The target was a cell wall hydrolase SleB domain-containing protein, from a family known for cutting bacterial peptidoglycan. Its binding site lay mostly across loops and neighboring strands, and the starting design was a helical minibinder of 67 residues.

Target sequence: MTEAILCLAIAIYNESKGEPTKGQYAVAEVIHNRSNHNDYPDSYCGVVKQRGQFSWYKGSQSLKPPKHENKAWDESLKVAKNFSTKKTNYTKGSLYFNHQRLGVRFGKTLKCKIGNHVFF

Starting binder: DEEIKRRVYRLYPNVTAEDLEHIVRLAEEAGMPDAAAELRAAEGNNRRILDLYVEVMKRRGESPFPR

Predicted complex (target, then binder):
Amino acid sequence: MTEAILCLAIAIYNESKGEPTKGQYAVAEVIHNRSNHNDYPDSYCGVVKQRGQFSWYKGSQSLKPPKHENKAWDESLKVAKNFSTKKTNYTKGSLYFNHQRLGVRFGKTLKCKIGNHVFF
Amino acid sequence: DEEIKRRVYRLYPNVTAEDLEHIVRLAEEAGMPDAAAELRAAEGNNRRILDLYVEVMKRRGESPFPR
């Protein structure tokens, strides 16, 4: 398992555990889209580690897989591996998401809703 | 943190009245009444609103960026 896939799976887990499978692919897409955007680091790990971006990221300890059996983690890891093999684009190139409770803010334009998230 | 602020300014060039109301509520929920008052007084001043937003989100332990 590559470091890139681990970073992607950790992001999927922290951001979308408990979401439908499509919503987990959607989070992977945002990380991927950012990694290809000039305003962001150019790797999944760089995007995930970007200072101030993800509140759950406190340093290298935040990138450790759960030590015991965890179905949500297993699902997140499977999504990360599958996405790395065949990219999806459910989010129409979205660079951002929020929980639907927070919604689309600051004049951004909604691209889709998947599970409890809005993508834009 | 100046890097965080510069990223926020680039990301959010236009703060609407609805966004300002949202940020004021976040400040009130975080127990920052002085920041809430400053936010209300800063309507139309995008840079000042975003500076306060960064501080409010820091108090809340949350990112100022969309996820």

The binder's first helix sat against the target's Gln50 and Arg51, its second helix approached Arg105 and Phe106, and its C-terminal tail reached Tyr96 and Phe97. Nothing here was measured at the bench: both the structures and the effects on binding were computed.

Each round made swaps in the parent sequence, meaning the best binder up to that point, and was judged against it.

## Round 1: Glu3

Glu3Leu was expected to reduce affinity. The binder's Glu3, in helix 1, had formed a salt bridge with the target's Arg51, while uncharged leucine found no lasting partner. Elsewhere, binder Arg7 gained a hydrogen bond to target Gln53, and binder Val15 left target Phe106. The missing charge pair was the likeliest cost, and the parent sequence stayed.

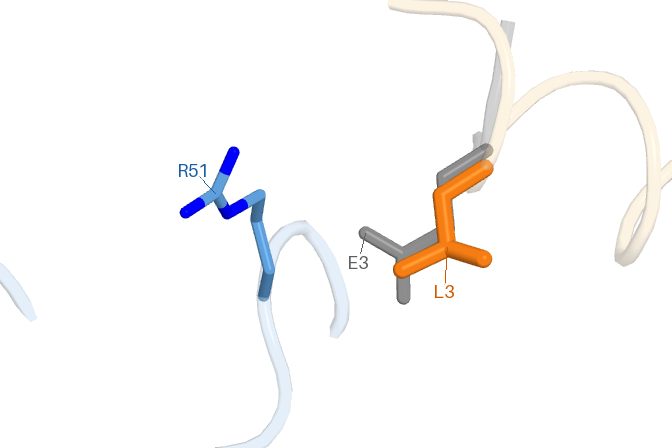
Glu3Leu near Arg51, with the old side chain in gray, the new one in orange and the target in blue. Each close-up shows one of several predicted models, with close polar atoms joined by dashes; the text counts only contacts that most of the models share.

## Round 2: Arg7 and Glu62

Arg7Met/Glu62Phe brought a large predicted drop in affinity. Arg7 had rested against the target's Gln50 and hydrogen-bonded to the backbone of Arg51, a bond methionine's side chain cannot donate. Loop residue Glu62 had made no stable contact. The variant could not be placed reliably, so neither swap could be singled out, and both were dropped.

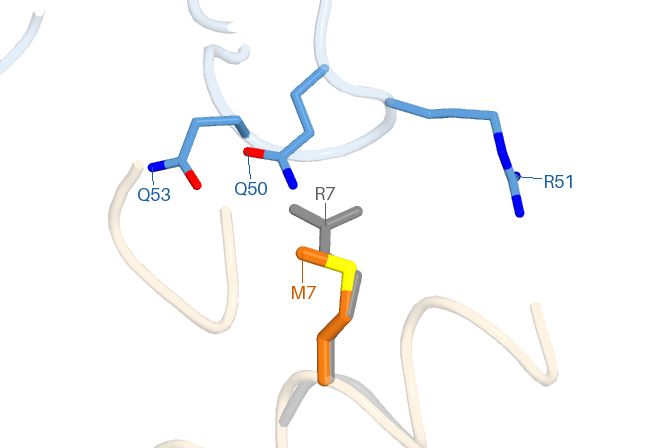
Arg7Met overlaid on the parent's pose, near target Gln50, Arg51 and Gln53.

## Round 3: Leu11, Asp19 and Gly61

Leu11Gln/Asp19Val/Gly61Ser was expected to reduce affinity sharply and was discarded. Leu11 had packed against target Tyr96, its backbone bonding to Lys108, while Gly61 only grazed Ser55. Asp19, in helix 2, had touched target Phe106 and hydrogen-bonded to its backbone. Valine cannot make that bond, a possible cause, though no dependable pose emerged.

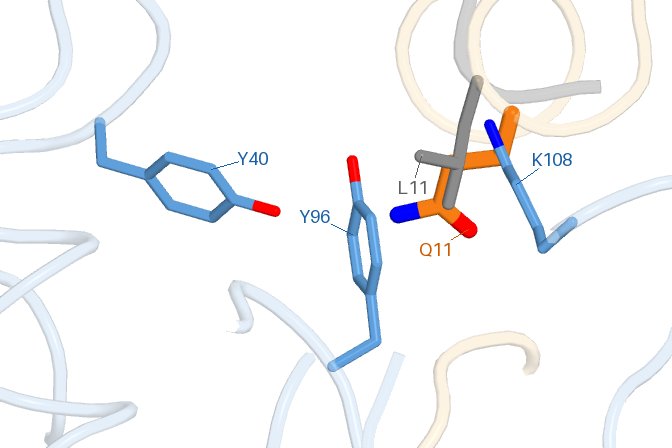
Leu11Gln overlaid on the parent's pose, with target Tyr40, Tyr96 and Lys108.

## Round 4: Leu11, His22 and Arg67

With Leu11Gln/His22Asn/Arg67Gln, predicted affinity fell, and the parent sequence was kept. His22 had leaned on the target's Leu102 and Arg105. The terminal Arg67 had formed a salt bridge with target Glu15 and bonded through its backbone to Arg34 and Phe97. The variant's placement was too uncertain to show which contacts survived.

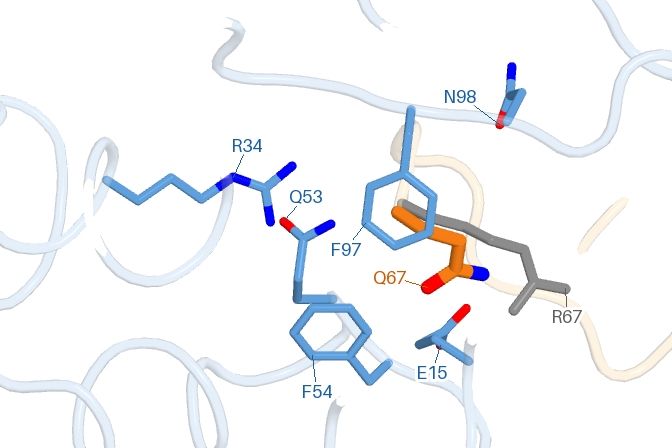
Arg67Gln among target residues including Glu15, Arg34 and Phe97.

## Round 5: Leu11, Glu18 and Pro66

Leu11Gln/Glu18Asp/Pro66Phe was expected to enhance affinity and became the parent sequence. Gln11 preserved leucine's contacts, and Asp18, like the glutamate before it, only brushed target Arg105. Phe66 kept proline's backbone bond to Gln53 and its packing on Tyr96 and Phe120, while also reaching Arg105, Phe106 and Lys108. Binder Arg10 settled against target Asp39 too. Fuller packing at position 66 was a plausible explanation, although that swap was not isolated.

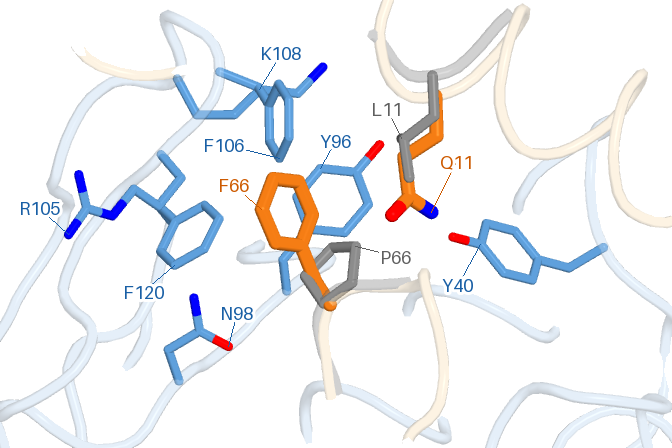
Pro66Phe and Leu11Gln, with target residues including Tyr96, Arg105, Phe106 and Phe120.

## Round 6: Asn14

On its own, Asn14Glu enhanced predicted affinity, so it was carried forward. This loop position had skimmed the target's Phe106, and glutamate lightly touched Gly107 as well. Binder Ser63 gained a backbone hydrogen bond to target Ser55. An acid may have suited a loop carrying Arg105 and Lys108, but such faint contacts did not settle the reason.

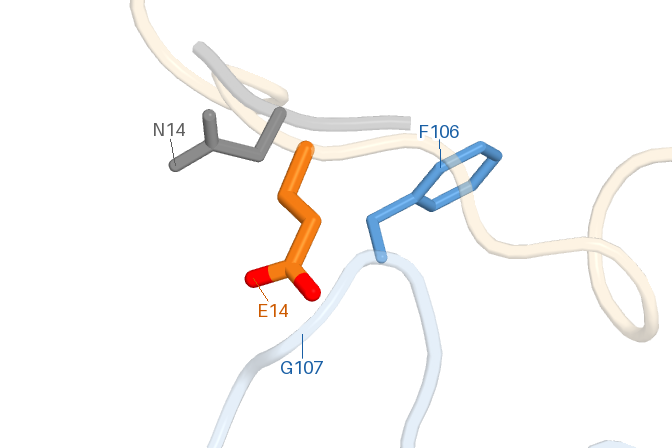
Asn14Glu beside target Phe106 and Gly107.

## Round 7: Tyr9, Lys58 and Arg67

Tyr9Arg/Lys58Ala/Arg67Gln was expected to enhance affinity, and all three swaps entered the parent sequence. Positions 9 and 58 had no persistent target contact before or after. Gln67 traded the salt bridge to target Glu15 for a hydrogen bond, kept the backbone bonds, and added packing on Asn98 and a bond to the backbone of His99. Binder Gln11 also bonded to target Tyr40, and binder Leu50 met Phe106. Credit could not be divided, but a positive charge at position 67 appeared dispensable.

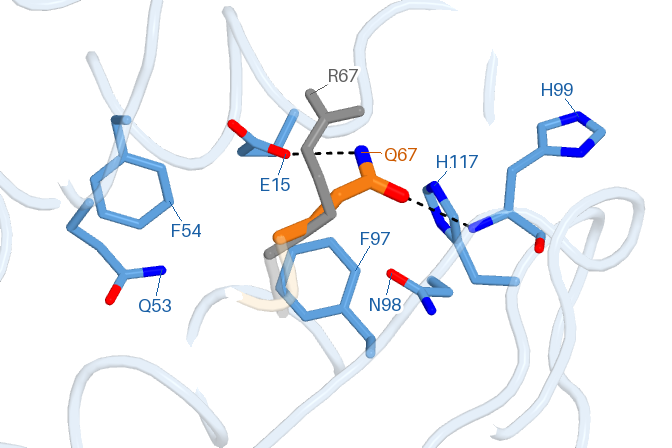
Arg67Gln with target residues including Glu15, Phe97, Asn98 and His99.

## Round 8: Arg7 and Pro64

For Arg7Met/Pro64Gly, the expected reduction in affinity was large, and neither swap was kept. Methionine again removed the group that bonded to the target's Arg51 backbone. Pro64 had hardly touched Gly52, but glycine could have loosened the tail. No trustworthy pose was found, though sharing Arg7Met with round 2 cast suspicion on that swap.

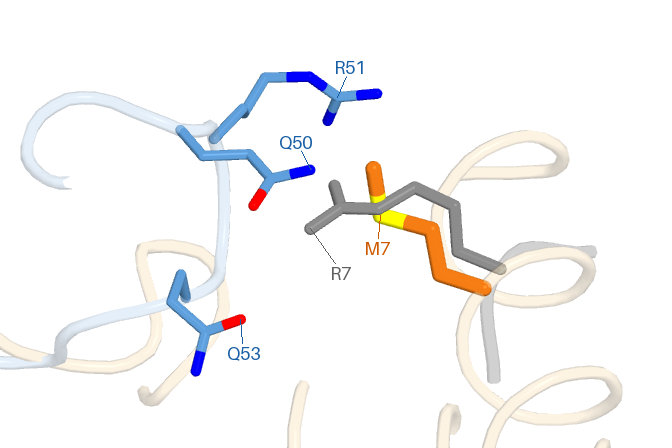
Arg7Met superimposed on the parent's pose, beside target Gln50, Arg51 and Gln53.

## Round 9: Asp1, Arg10 and Tyr53

Asp1Ile/Arg10Lys/Tyr53Phe cut predicted affinity steeply and was set aside. Lys10 kept arginine's salt bridge with target Asp39, and the binder's Phe53 still packed on Phe106. Ile1, however, lost aspartate's salt bridge with target Arg51, and binder Glu3 and Ile4 let go of that arginine too. Gln67 also lost its bond to Glu15. The release of Arg51 seemed the most likely cause.

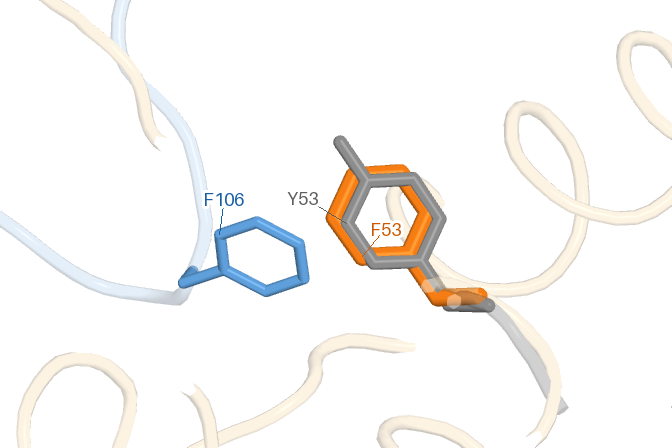
The binder's Tyr53Phe swap next to target Phe106.

## Round 10: Leu50, Pro64 and Phe66

Leu50Phe/Pro64Tyr/Phe66Gln was expected to reduce affinity greatly, leaving the parent sequence in place. Leu50, in helix 4, and Phe66 had both touched the target's Phe106, while Pro64 sat at the fringe near Gly52. Larger rings at 50 and 64 might have crowded the interface, or glutamine might have filled its space poorly. The pose was too doubtful to tell.

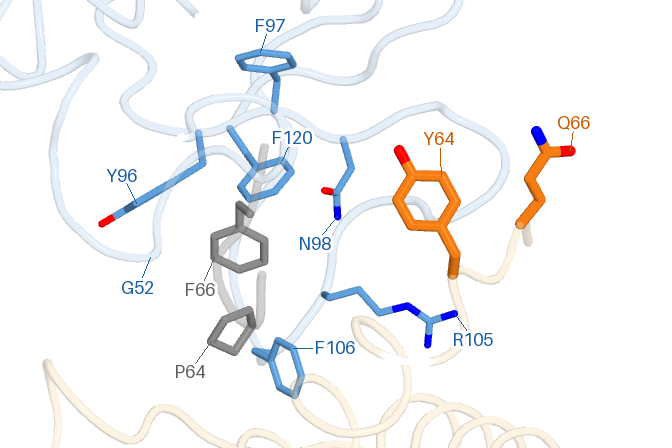
Phe66Gln and Pro64Tyr overlaid on the parent's pose, near target Gly52, Tyr96, Arg105 and Phe106.

## Round 11: Tyr12 and Phe66

Tyr12Asn/Phe66Glu was expected to enhance affinity and gave a new parent sequence. Asn12 stayed against target Phe106 and added a hydrogen bond to Lys108. Glu66 kept phenylalanine's contacts except with Lys108, and gained a salt bridge to Arg105 and a hydrogen bond to Asn98.

Binder Tyr53 now bonded to Arg105 too, while Asp19 and His22 lost contact with it and Gln11 left Tyr96. Despite its aromatic residues, this patch apparently welcomed polar groups that matched its charges, though the two swaps could not be weighed separately.

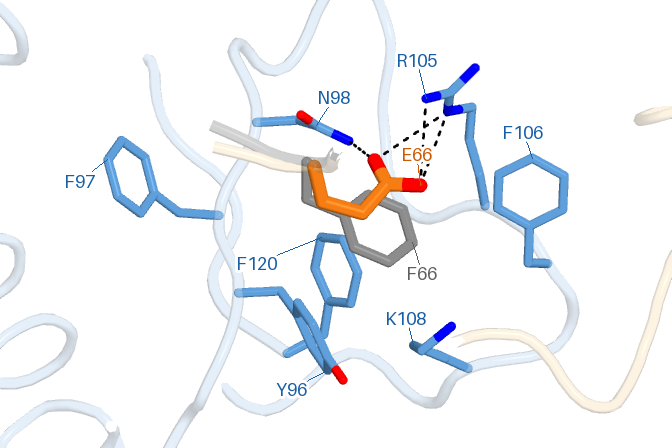
Phe66Glu among target residues including Tyr96, Asn98, Arg105 and Phe106.

## Round 12: Asp1, Asn12 and Glu14

A large loss of affinity was predicted for Asp1Glu/Asn12Asp/Glu14Leu, which was rejected. Asp1 had paired with target Arg51, Asn12 with Lys108, and Glu14 had come to rest on Gly107. Acids at 1 and 12 could in principle still meet their partners, whereas leucine removed the glutamate favored in round 6. Without a credible pose, the cause remained open.

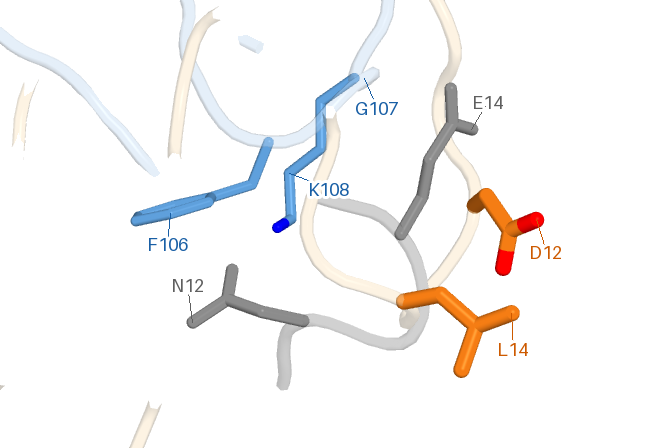
Asn12Asp and Glu14Leu overlaid on the parent's pose, by target Phe106, Gly107 and Lys108.

## Round 13: Asp1 and Ile4

Asp1Glu/Ile4Gln was expected to reduce affinity substantially and was not retained. Both binder residues had held the target's Arg51, one by charge and the other by packing. A longer acid and a polar replacement for isoleucine may have upset that fit, but the variant's position on the target was unresolved.

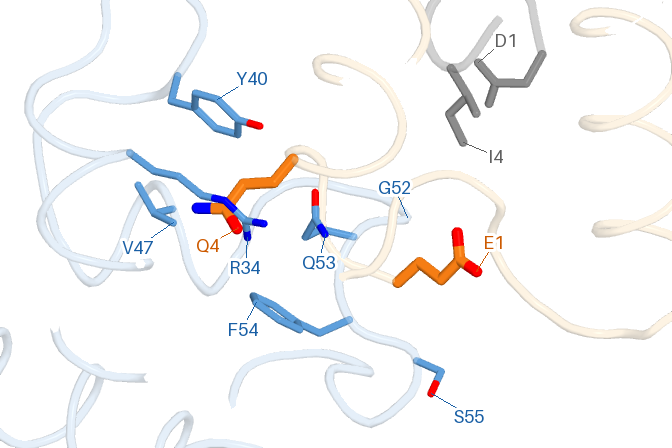
Ile4Gln and Asp1Glu overlaid on the parent's pose, with target residues including Tyr40, Gly52 and Gln53.

## Round 14: Arg7, Asn12 and Asp19

Predicted affinity dropped far below the parent's with Arg7His/Asn12Met/Asp19Tyr, and the swaps were abandoned. The original side chains had hydrogen-bonded to the target's Arg51 backbone, Lys108 and Phe106 backbone, respectively. Histidine is shorter, methionine nonpolar and tyrosine much bulkier, so each bond was at risk. No convincing pose was available to check.

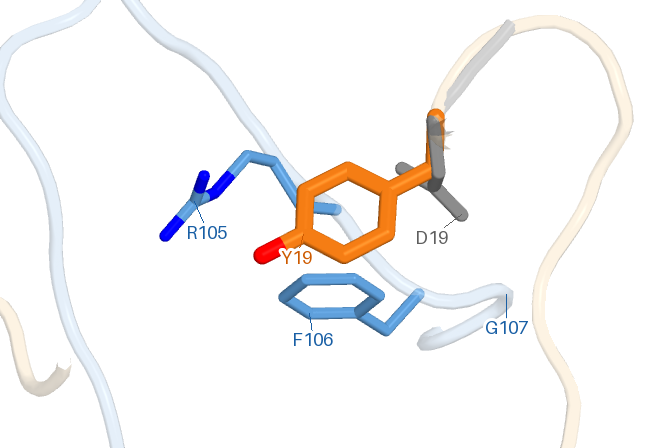
Asp19Tyr overlaid on the parent's pose, near target Arg105, Phe106 and Gly107.

## Round 15: Ile4, Arg7 and Tyr53

Ile4Val/Arg7Ser/Tyr53Phe was expected to reduce affinity by a wide margin, so the parent sequence stood. The shorter Val4 and Ser7 no longer held the target's Gln50 and Arg51. Binder Phe53 still packed on Phe106 but lacked the hydroxyl that had bonded to Arg105. Each swap removed a contact, and any could have contributed.

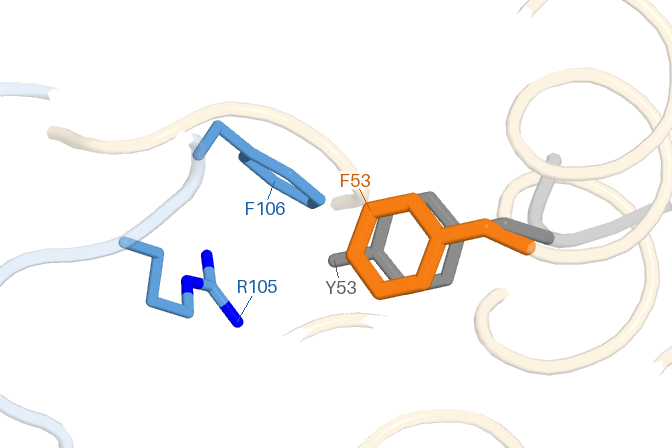
The binder's Tyr53Phe swap beside target Arg105 and Phe106.

## Round 16: Ile4, Asp19 and Ile23

Ile4Thr/Asp19Glu/Ile23Leu produced a steep fall in expected affinity and was dropped. Ile4 had packed on target Arg51, while Asp19 and Ile23 had met Phe106 from helix 2. The latter two swaps kept their chemistry but altered reach or branching, so shape may have mattered, as might threonine's polarity. The binding arrangement could not be established.

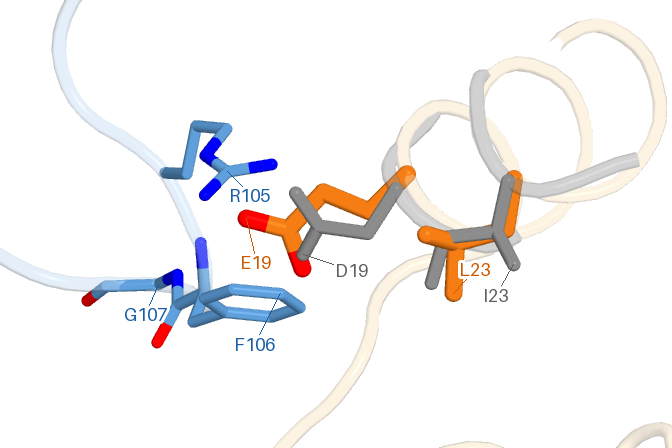
Asp19Glu and Ile23Leu overlaid on the parent's pose, by target Arg105, Phe106 and Gly107.

## Round 17: Arg7, Gln11 and Glu14

Arg7Asn/Gln11Tyr/Glu14Val was expected to reduce affinity heavily and was not adopted. Asparagine lacked Arg7's reach toward the target's Arg51 backbone, tyrosine put a ring where Gln11 had bonded to Tyr40, and valine replaced the acid beside Gly107. With no reliable placement, these remained only candidate explanations.

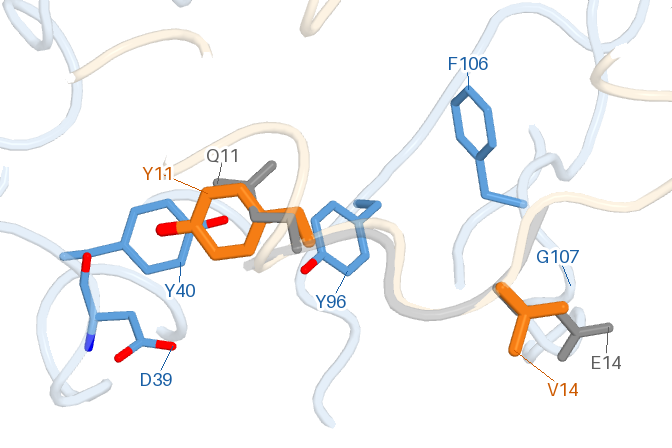
Glu14Val and Gln11Tyr overlaid on the parent's pose, near target Tyr40, Tyr96, Phe106 and Gly107.

## Round 18: Ile4, Arg10 and Ile23

With Ile4Pro/Arg10Lys/Ile23Val, affinity was predicted to fall sharply, and the parent sequence remained. Lysine had preserved the salt bridge to target Asp39 in round 9. Proline, though, could have distorted helix 1 beside Arg51, and valine offered less surface to Phe106. The uncertain pose prevented a firmer reading.

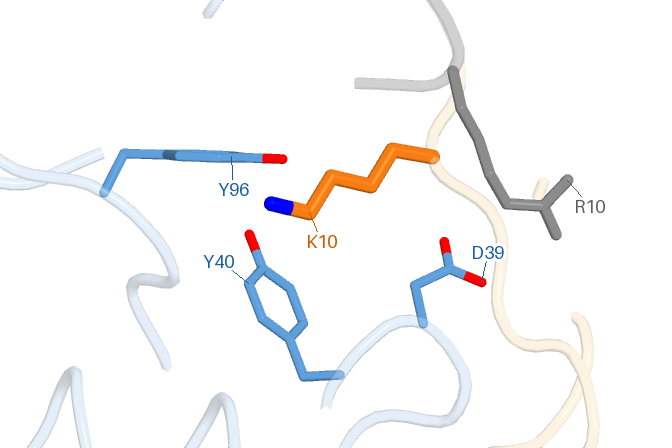
Arg10Lys overlaid on the parent's pose, with target Asp39, Tyr40 and Tyr96.

## What the target wanted

The best design came from round 11, with a confidently modelled interface and much higher expected affinity than the start. It carried Tyr9Arg/Leu11Gln/Tyr12Asn/Asn14Glu/Glu18Asp/Lys58Ala/Pro66Glu/Arg67Gln.

Final binder: DEEIKRRVRRQNPEVTADDLEHIVRLAEEAGMPDAAAELRAAEGNNRRILDLYVEVMARRGESPFEQ

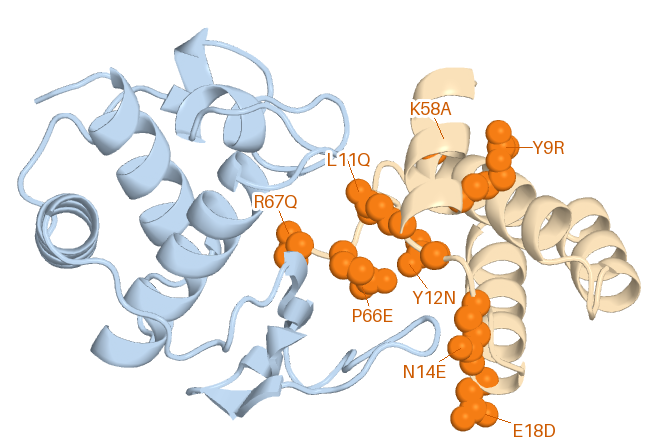
The final complex, with the target in pale blue, the binder in pale orange and side chains changed from the start as orange spheres.

Around the target's Gln50 and Arg51, the predictions favored acids at binder positions 1 and 3, isoleucine at 4 and arginine at 7. Further along that helix, Arg10 paired with target Asp39 and Gln11 bonded to Tyr40.

At the target's Arg105 to Lys108 loop, they favored packing combined with polar bonds. Binder Ile23, Leu50 and Tyr53 pressed on Phe106, Asp19 bonded to its backbone, Asn12 reached Lys108, and Glu14 lay on Gly107. Tyr53's hydroxyl and Glu66's acid both engaged Arg105.

In the tail, Ser63 and Phe65 held the target's Gly52 and Gln53, and Glu66 packed on Tyr96 and Phe120. Position 67 consistently bonded through its backbone to Arg34 and Phe97, whereas its bond to Glu15 was absent from the final model.

Most swaps came in groups, so few preferences were isolated. Overall, the predictions argued against removing the acids near target Arg51, replacing binder Ile4 or Arg7, making position 14 hydrophobic, or reshaping Asp19 and Ile23 where they met Phe106.